# A minibinder against a Planctomycetota protein-tyrosine-phosphatase

The starting design is a helical minibinder of 65 residues that lays its first helix across a protein-tyrosine-phosphatase from Planctomycetota, possibly one domain of a larger protein.

Target sequence: MRTVLFVCTGNTCRSPLAEAIAREWSRQQGLREQLFFASAGTHASSGSPIAEETVVALQNFGIEHSGTSKPLTAEMIRKADHVICMTPGHAEEARHLVENDPDASAKIVLLNPDEPIDDPIGMGQKAYDALAKKFRTLIPQRMKELLSHEDRSRVGSSG

Starting design: MKVKIDKDSFEGLVIKADVDQFRRALSGTGISREDFLELMRRYYAAILTPEIDAYIKELVEEVYQ

Here is the predicted structure of the unmutated complex.
Amino acid sequence: MRTVLFVCTGNTCRSPLAEAIAREWSRQQGLREQLFFASAGTHASSGSPIAEETVVALQNFGIEHSGTSKPLTAEMIRKADHVICMTPGHAEEARHLVENDPDASAKIVLLNPDEPIDDPIGMGQKAYDALAKKFRTLIPQRMKELLSHEDRSRVGSSG
Amino acid sequence: MKVKIDKDSFEGLVIKADVDQFRRALSGTGISREDFLELMRRYYAAILTPEIDAYIKELVEEVYQ
């Protein structure tokens, strides 16, 4: 079973949205029992509900999500197969948690290597809907890259 | 055969974090073992497998020793 951890700041907007979309994609691919998804935040409280705008954006695509915020920990990073961050800042904070563990640090990647995923907070429901639409394209593509990759432990060296 | 979930796996770590969070949030409410187990099953309904269900049961038993 392969494990995937999505990371943002508060774990109420970007990373729960990504988690829910990835989980639905895996179900549609018949991979539900082969993949486990979670999300966490670099500055998250434990137990905060996801943003209402995130719930609405997911509902527009028929996606149900139940979840509450979790703080990101070094143990989560070490145990996950893939750690997927929304921004370079999130990736830097995640690497700091595991700075003494190069194998753990090497698993930390960006969802979109070409452009950071901007925070939709304060931008209105349309920003959340646009992000969800973007994620429905980005996440399947990124997951296929990560799952169909050459052995990353043999290829990857530097972060 | 399906892989058993335990405290040393990523899945186990995440599930335990959620169970502990709900235990703290519901502390002092008097929620029964059966109702707490059903709550956790509903929370995980979208991804519930026999392995996840078995681990949830184990964790709930630990809460209600």

In the binder's helix 1, Phe10, Glu11, Leu13 and Val14 cover a patch that includes the target's strand residues Thr3, Leu5, Phe36 and Ala38 and its helical Met76 and Lys79. Further along, binder Asp18 forms a salt bridge with target Lys70, and binder Gln21 reaches the target loops at Gly47 and Thr68. Helix 2 sets Tyr43 against target Ser66 and Gly67, and the binder's next loop places Ile47 by target Arg23 and Phe36.

The structures and all effects on binding are computed by a prediction model, not measured. Each trial makes one edit to the parent sequence, meaning the best binder design so far, and is compared with it.

## Helix 1 and the loop before it

What follows from changing Gln21 to Ser, when this helix 1 glutamine rests on target Gly47 and hydrogen-bonds to its backbone and to Thr68? Predicted affinity falls sharply, and the edit is dropped. The model finds no reliable placement for the variant. Serine is also polar, but is probably too short to bridge the two target loops.

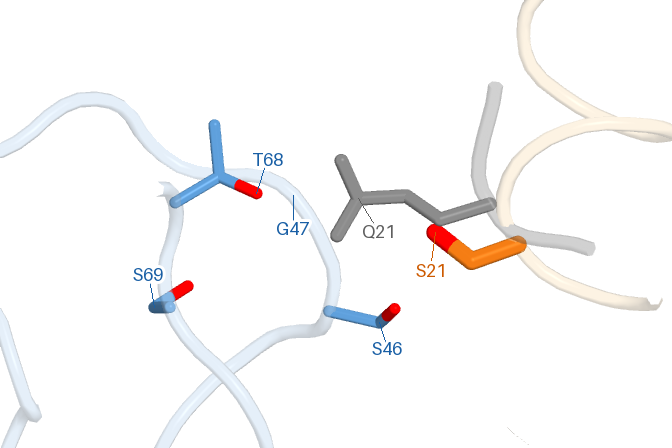
Gln21 to Ser, overlaid on the parent pose near target Gly47 and Thr68, with the old side chain gray, the new one orange and target residues blue. Dashes in these pictures mark polar contacts in a single prediction; the description keeps to bonds found in a majority of the models.

The binder's loop residue Asp8 hydrogen-bonds to target Lys79 through its backbone, so how does Asp8 to Glu fare? The variant is a much poorer predicted binder, with no dependable pose, and Asp8 stays. The charge is unchanged, which suggests that side-chain length matters here, although a backbone contact does not explain why.

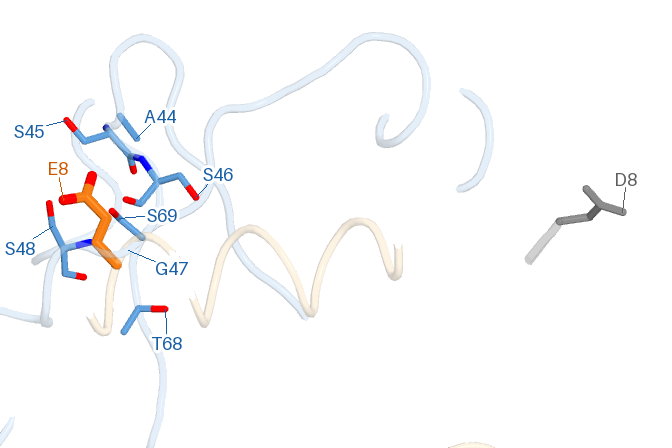
Asp8 to Glu, laid onto the parent pose, with target Ser46, Gly47 and Thr68 among the residues drawn.

What does Val14 to Ile do in helix 1, where the valine lies against target Phe36 and Ala38? It is predicted to boost binding and joins the parent sequence. Isoleucine keeps those contacts and also reaches target Lys70 and Met76, while binder Gln21 trades its backbone partner from target Gly47 to Ser69. The extra carbon probably fills spare room in a largely nonpolar patch.

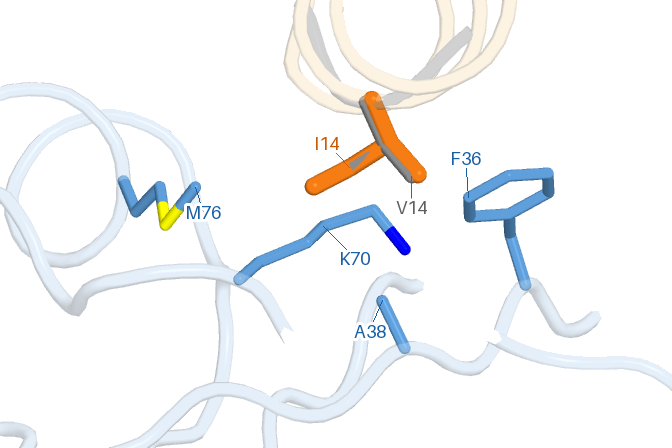
Val14 to Ile beside target Phe36, Ala38, Lys70 and Met76.

How does Asp8 to Tyr affect the loop whose backbone bonds to target Lys79? Predicted affinity decreases greatly, so the edit is discarded. No trustworthy pose emerges. A bulky, neutral ring may be unable to support the loop shape that the short aspartate allows.

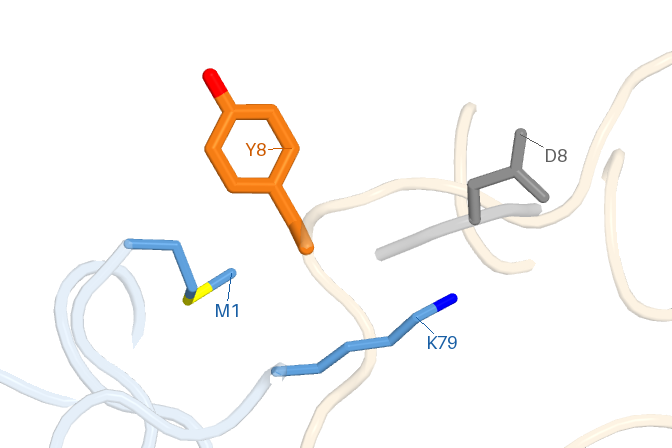
Asp8 to Tyr, superimposed on the parent pose near target Met1 and Lys79.

## Around the target's Phe36 and Thr68

Ile47, in the loop after helix 2, now leans only on target Phe36, so what comes of Ile47 to Gln? Predicted affinity rises, and the edit is carried forward. Glutamine still touches Phe36, and it both packs against and hydrogen-bonds to target Arg23. Binder Ile52 also meets Phe36, while binder Ala17 loses contact with target Lys70 and binder Tyr43 loses its backbone bond to target Ser66. An amide on a short carbon chain plausibly suits a spot between an aromatic ring and an arginine.

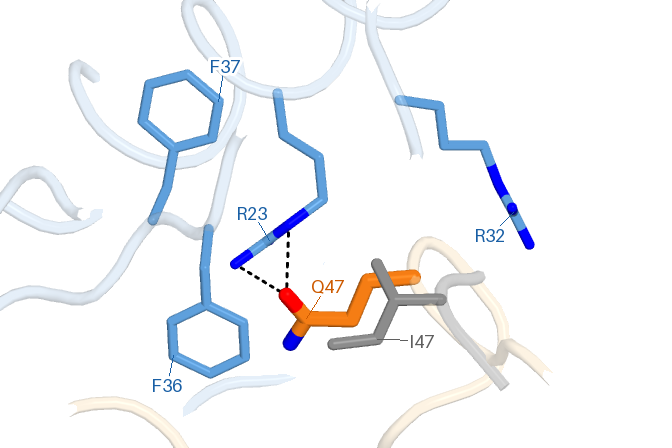
Ile47 to Gln among target Arg23, Arg32, Phe36 and Phe37.

What happens with Glu11 to Phe, at a helix 1 position that contacts target Met1 and Phe36? The variant is far inferior by the score and is set aside. Phenylalanine touches the same residues, and binder Gln47 even gains a hydrogen bond to the backbone of target Phe37. The contacts do not explain the loss.

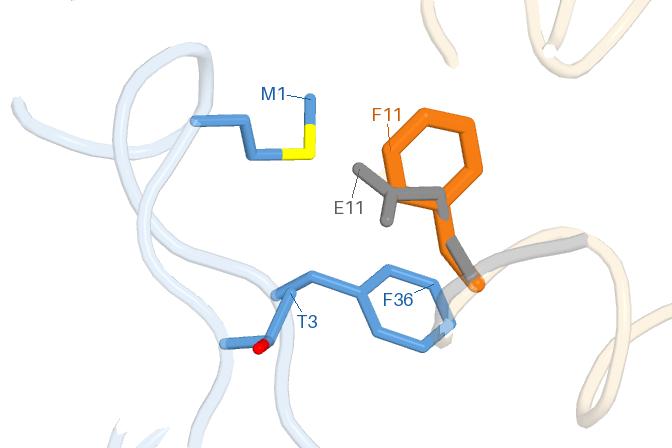
Glu11 to Phe next to target Met1, Thr3 and Phe36.

In helix 2, Tyr43 lies on target Ser66 and Gly67 and now hydrogen-bonds to the side chain and backbone of Thr68, so what is the effect of Tyr43 to Phe? Predicted affinity is about the same, and the parent sequence keeps tyrosine. The hydrogen bonds disappear while the packing remains, suggesting that the ring contributes more than its hydroxyl.

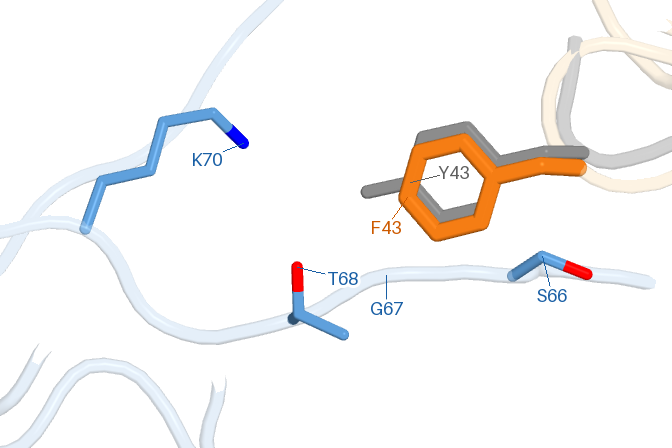
Tyr43 to Phe beside target Ser66, Gly67 and Thr68.

What does the charge reversal Glu11 to Arg do where the glutamate meets target Met1 and Phe36? It is predicted to diminish binding severely and is not kept. The model cannot place this variant with confidence. Glutamate's negative charge or its shape may be needed, though it makes no salt bridge with the target.

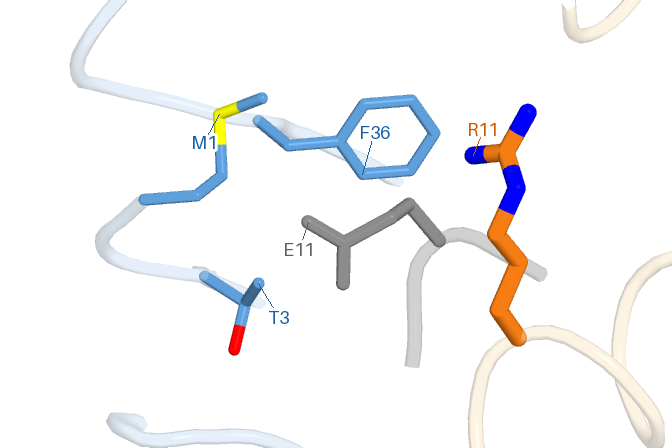
Glu11 to Arg, overlaid on the parent pose by target Met1, Thr3 and Phe36.

How does Tyr43 to His change the helix 2 contact with target Ser66, Gly67 and Thr68? Predicted affinity falls steeply, and Tyr43 remains. Histidine hydrogen-bonds to Ser66 but loses both the packing and the bonds to Thr68. Since phenylalanine is tolerated, the likely cause is that a smaller, more polar ring covers this target loop poorly.

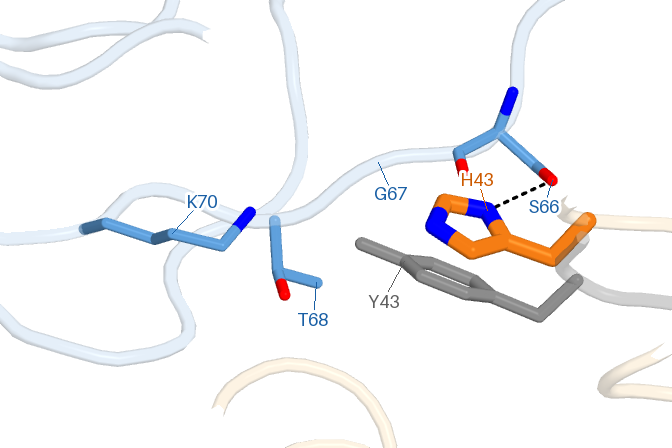
Tyr43 to His near target Ser66, Gly67 and Thr68.

## The target's Arg23, Arg32 and sheet

The binder's loop residue Ala46 only grazes target Arg23 and Arg32, so what results from Ala46 to Leu? The variant is a poorer predicted binder and is dropped. Leucine packs against target Arg23 and Glu64, while binder Tyr43 loses its hydrogen bonds to target Thr68. Those bonds seem dispensable in the Phe43 variant, so the cost may instead come from putting a larger nonpolar group between charged residues.

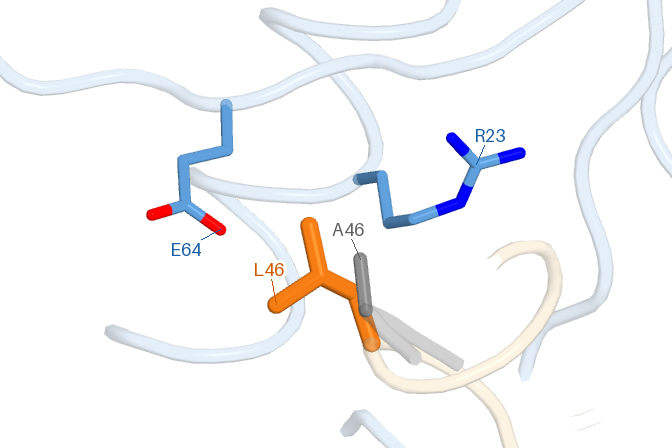
Ala46 to Leu by target Arg23 and Glu64.

In the same loop, Leu48 bonds to target Arg32 through its backbone, so what does Leu48 to Phe bring? Predicted affinity hardly moves, and the parent sequence is unchanged. The backbone bond persists and the ring finds no new partner, so the side chain probably contributes little directly.

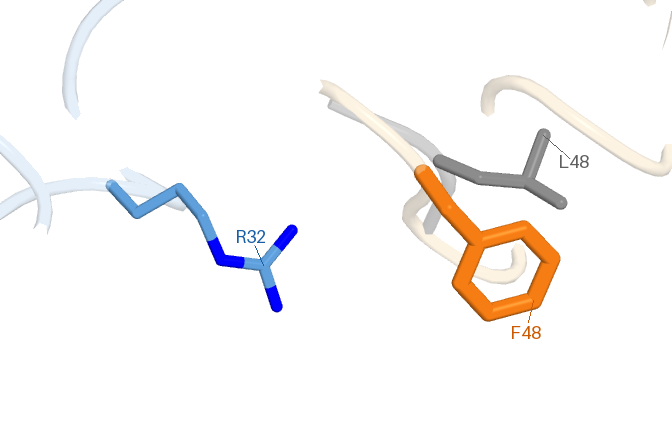
Leu48 to Phe alongside target Arg32.

What is the result of Glu11 to Asp, which shortens the side chain lying on target Met1 and Phe36? Predicted affinity decreases drastically, and Glu11 is retained. The variant has no reliable pose. Negative charge alone is evidently not enough, and glutamate's reach may matter too.

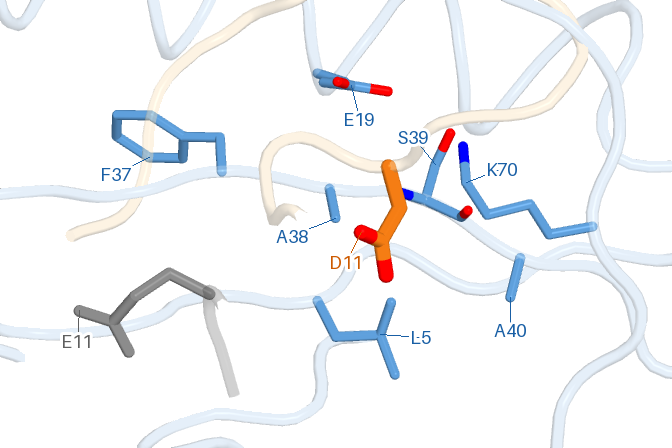
Glu11 to Asp, laid onto the parent pose, with target Leu5, Phe37, Ala38 and Lys70 among the residues drawn.

What about Asp8 to Gln, at the binder's backbone link to target Lys79? This variant is far inferior by the score and is discarded. Its position on the target is uncertain. Glutamine shares glutamate's extra length, which fits the idea that this loop depends on a compact side chain.

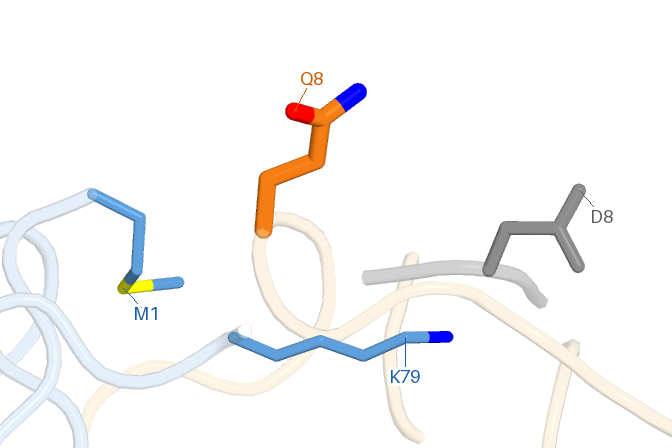
Asp8 to Gln, superimposed on the parent pose near target Met1 and Lys79.

Phe10 in helix 1 nestles among target Thr3, Leu5, Phe36, Ala38, Met76, Lys79 and Ala80, so how does Phe10 to Met fare? The edit is predicted to diminish binding, and Phe10 stays. Methionine keeps part of the packing but no longer touches Leu5, Ala38 or Met76. A slim, flexible chain probably fills this pocket less completely than a flat ring.

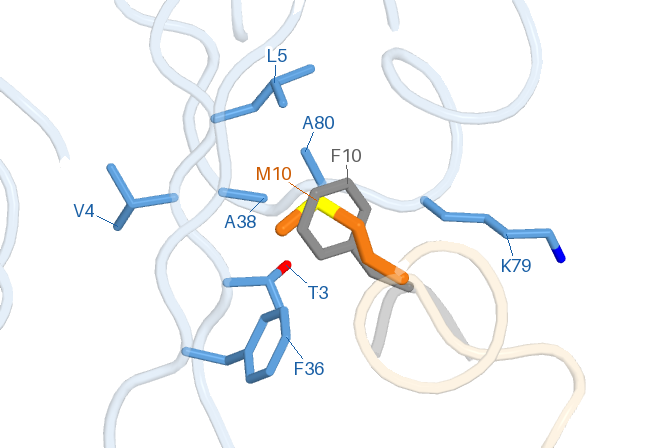
Phe10 to Met among target Thr3, Leu5, Phe36, Ala38, Lys79 and Ala80.

## The binder's helices and N-terminal loop

What does Arg42 to Lys do in helix 2, where the arginine just brushes target Ser66? The two designs are about level by the score, and arginine is kept. Lysine makes the same glancing contact. At the rim of the interface, either long, positive side chain seems to serve.

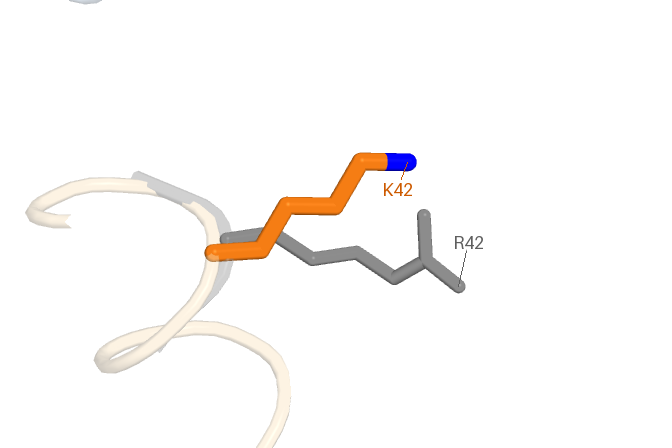
Arg42 to Lys, with no target residue close enough to be drawn.

Lys2, in the binder's N-terminal loop, starts out in a salt bridge with target Glu33 but now scarcely meets it, so what follows from Lys2 to Tyr? Predicted affinity falls a long way, and the edit is dropped. No convincing pose is found. So faint a contact does not account for this, though longer-range attraction or the binder's own fold could be involved.

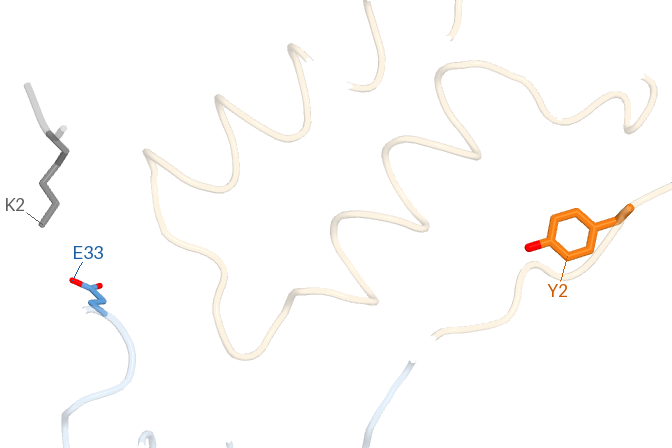
Lys2 to Tyr, overlaid on the parent pose near target Glu33.

How does Asp8 to Arg play out where the binder's backbone bonds to target Lys79? The result is a much poorer predicted binder with no settled pose, so aspartate remains. Repulsion from Lys79 could contribute, but acidic and neutral replacements also lose heavily. A shared explanation is that aspartate helps shape the turn into helix 1, as it often does near the start of a helix.

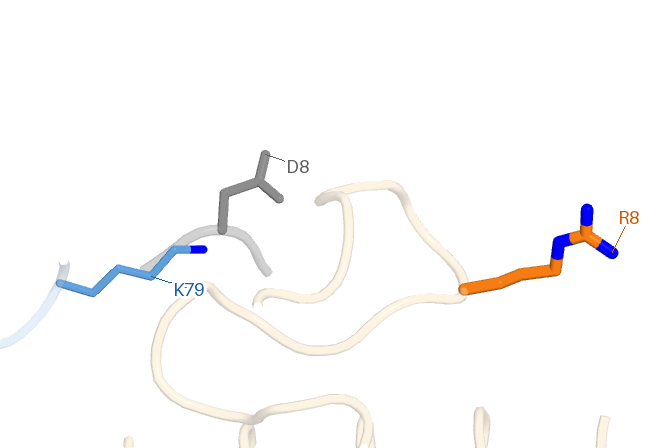
Asp8 to Arg, laid onto the parent pose beside target Lys79.

What comes of Phe10 to Tyr, which adds a hydroxyl to the ring sitting between the target's strands and its Met76, Lys79 and Ala80? Predicted affinity decreases sharply, and the edit is not adopted. Tyrosine keeps most of the contacts but loses Met76 and gains no hydrogen bond to the target. The pocket probably has neither room nor a partner for the polar group.

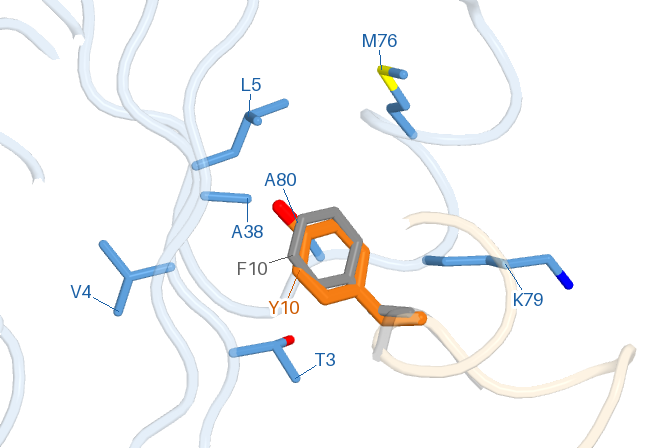
Phe10 to Tyr among target Thr3, Leu5, Ala38, Met76, Lys79 and Ala80.

What does Glu11 to Tyr do at the helix 1 contact with target Met1 and Phe36? It is predicted to diminish binding greatly, and glutamate stays. Tyrosine touches only Phe36, and the binder shifts. Its Tyr43 loses packing on target Ser66 and a hydrogen bond to Thr68, and its Leu48 loses the backbone bond to target Arg32. Taken together, the edits at position 11 suggest a need for both glutamate's length and its charge.

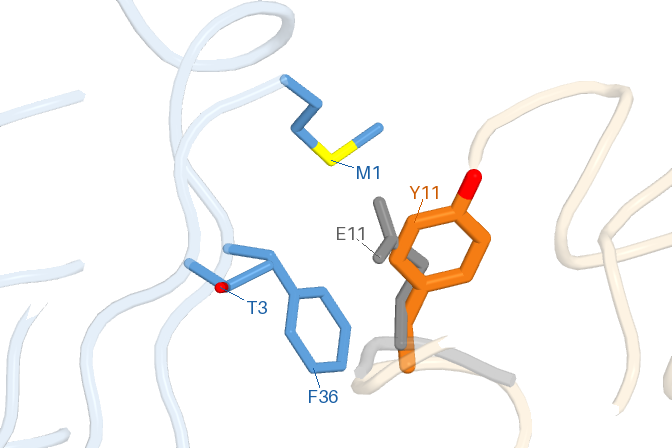
Glu11 to Tyr near target Met1, Thr3 and Phe36.

## What this target wants from a binder

The best design overall carries Val14 to Ile and Ile47 to Gln. It is a far better predicted binder than the starting design, and its interface is modelled with confidence.

Final design: MKVKIDKDSFEGLIIKADVDQFRRALSGTGISREDFLELMRRYYAAQLTPEIDAYIKELVEEVYQ

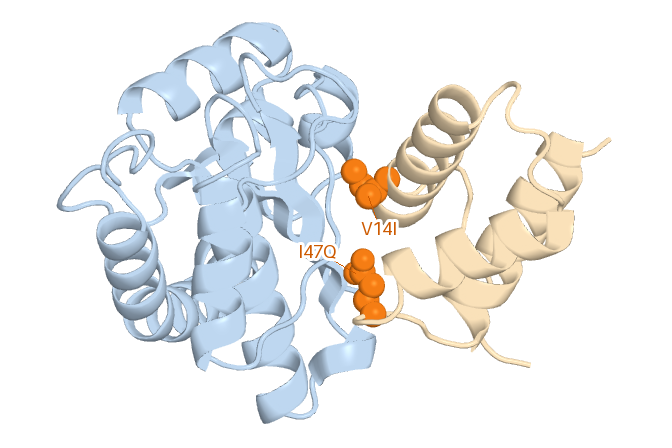
The whole final complex, with the target pale blue, the binder pale orange and the side chains that differ from the start as orange spheres.

The predictions favor a closely fitted nonpolar center on helix 1, with binder Phe10 in the pocket around target Leu5 and Met76, and binder Ile14 over target Phe36, Ala38 and Met76. Around it they favor glutamines: binder Gln21 reaching target Ser46, Thr68 and Ser69, and binder Gln47 joining target Arg23 and Phe36. Binder position 43 does best with tyrosine or phenylalanine against target Ser66 and Gly67, while positions 42 and 48 accept the similar side chains tried. Binder Leu13, Asp18 and Ile52 also contact the target but are untested.

The predictions also favor keeping the binder's Lys2, Asp8 and Glu11, even though their contacts look modest. The binder edits to avoid include methionine or tyrosine at position 10, serine at 21, histidine at 43 and leucine at 46, along with swaps between aspartate and glutamate at 8 or 11, which preserve the charge yet sharply lower predicted affinity.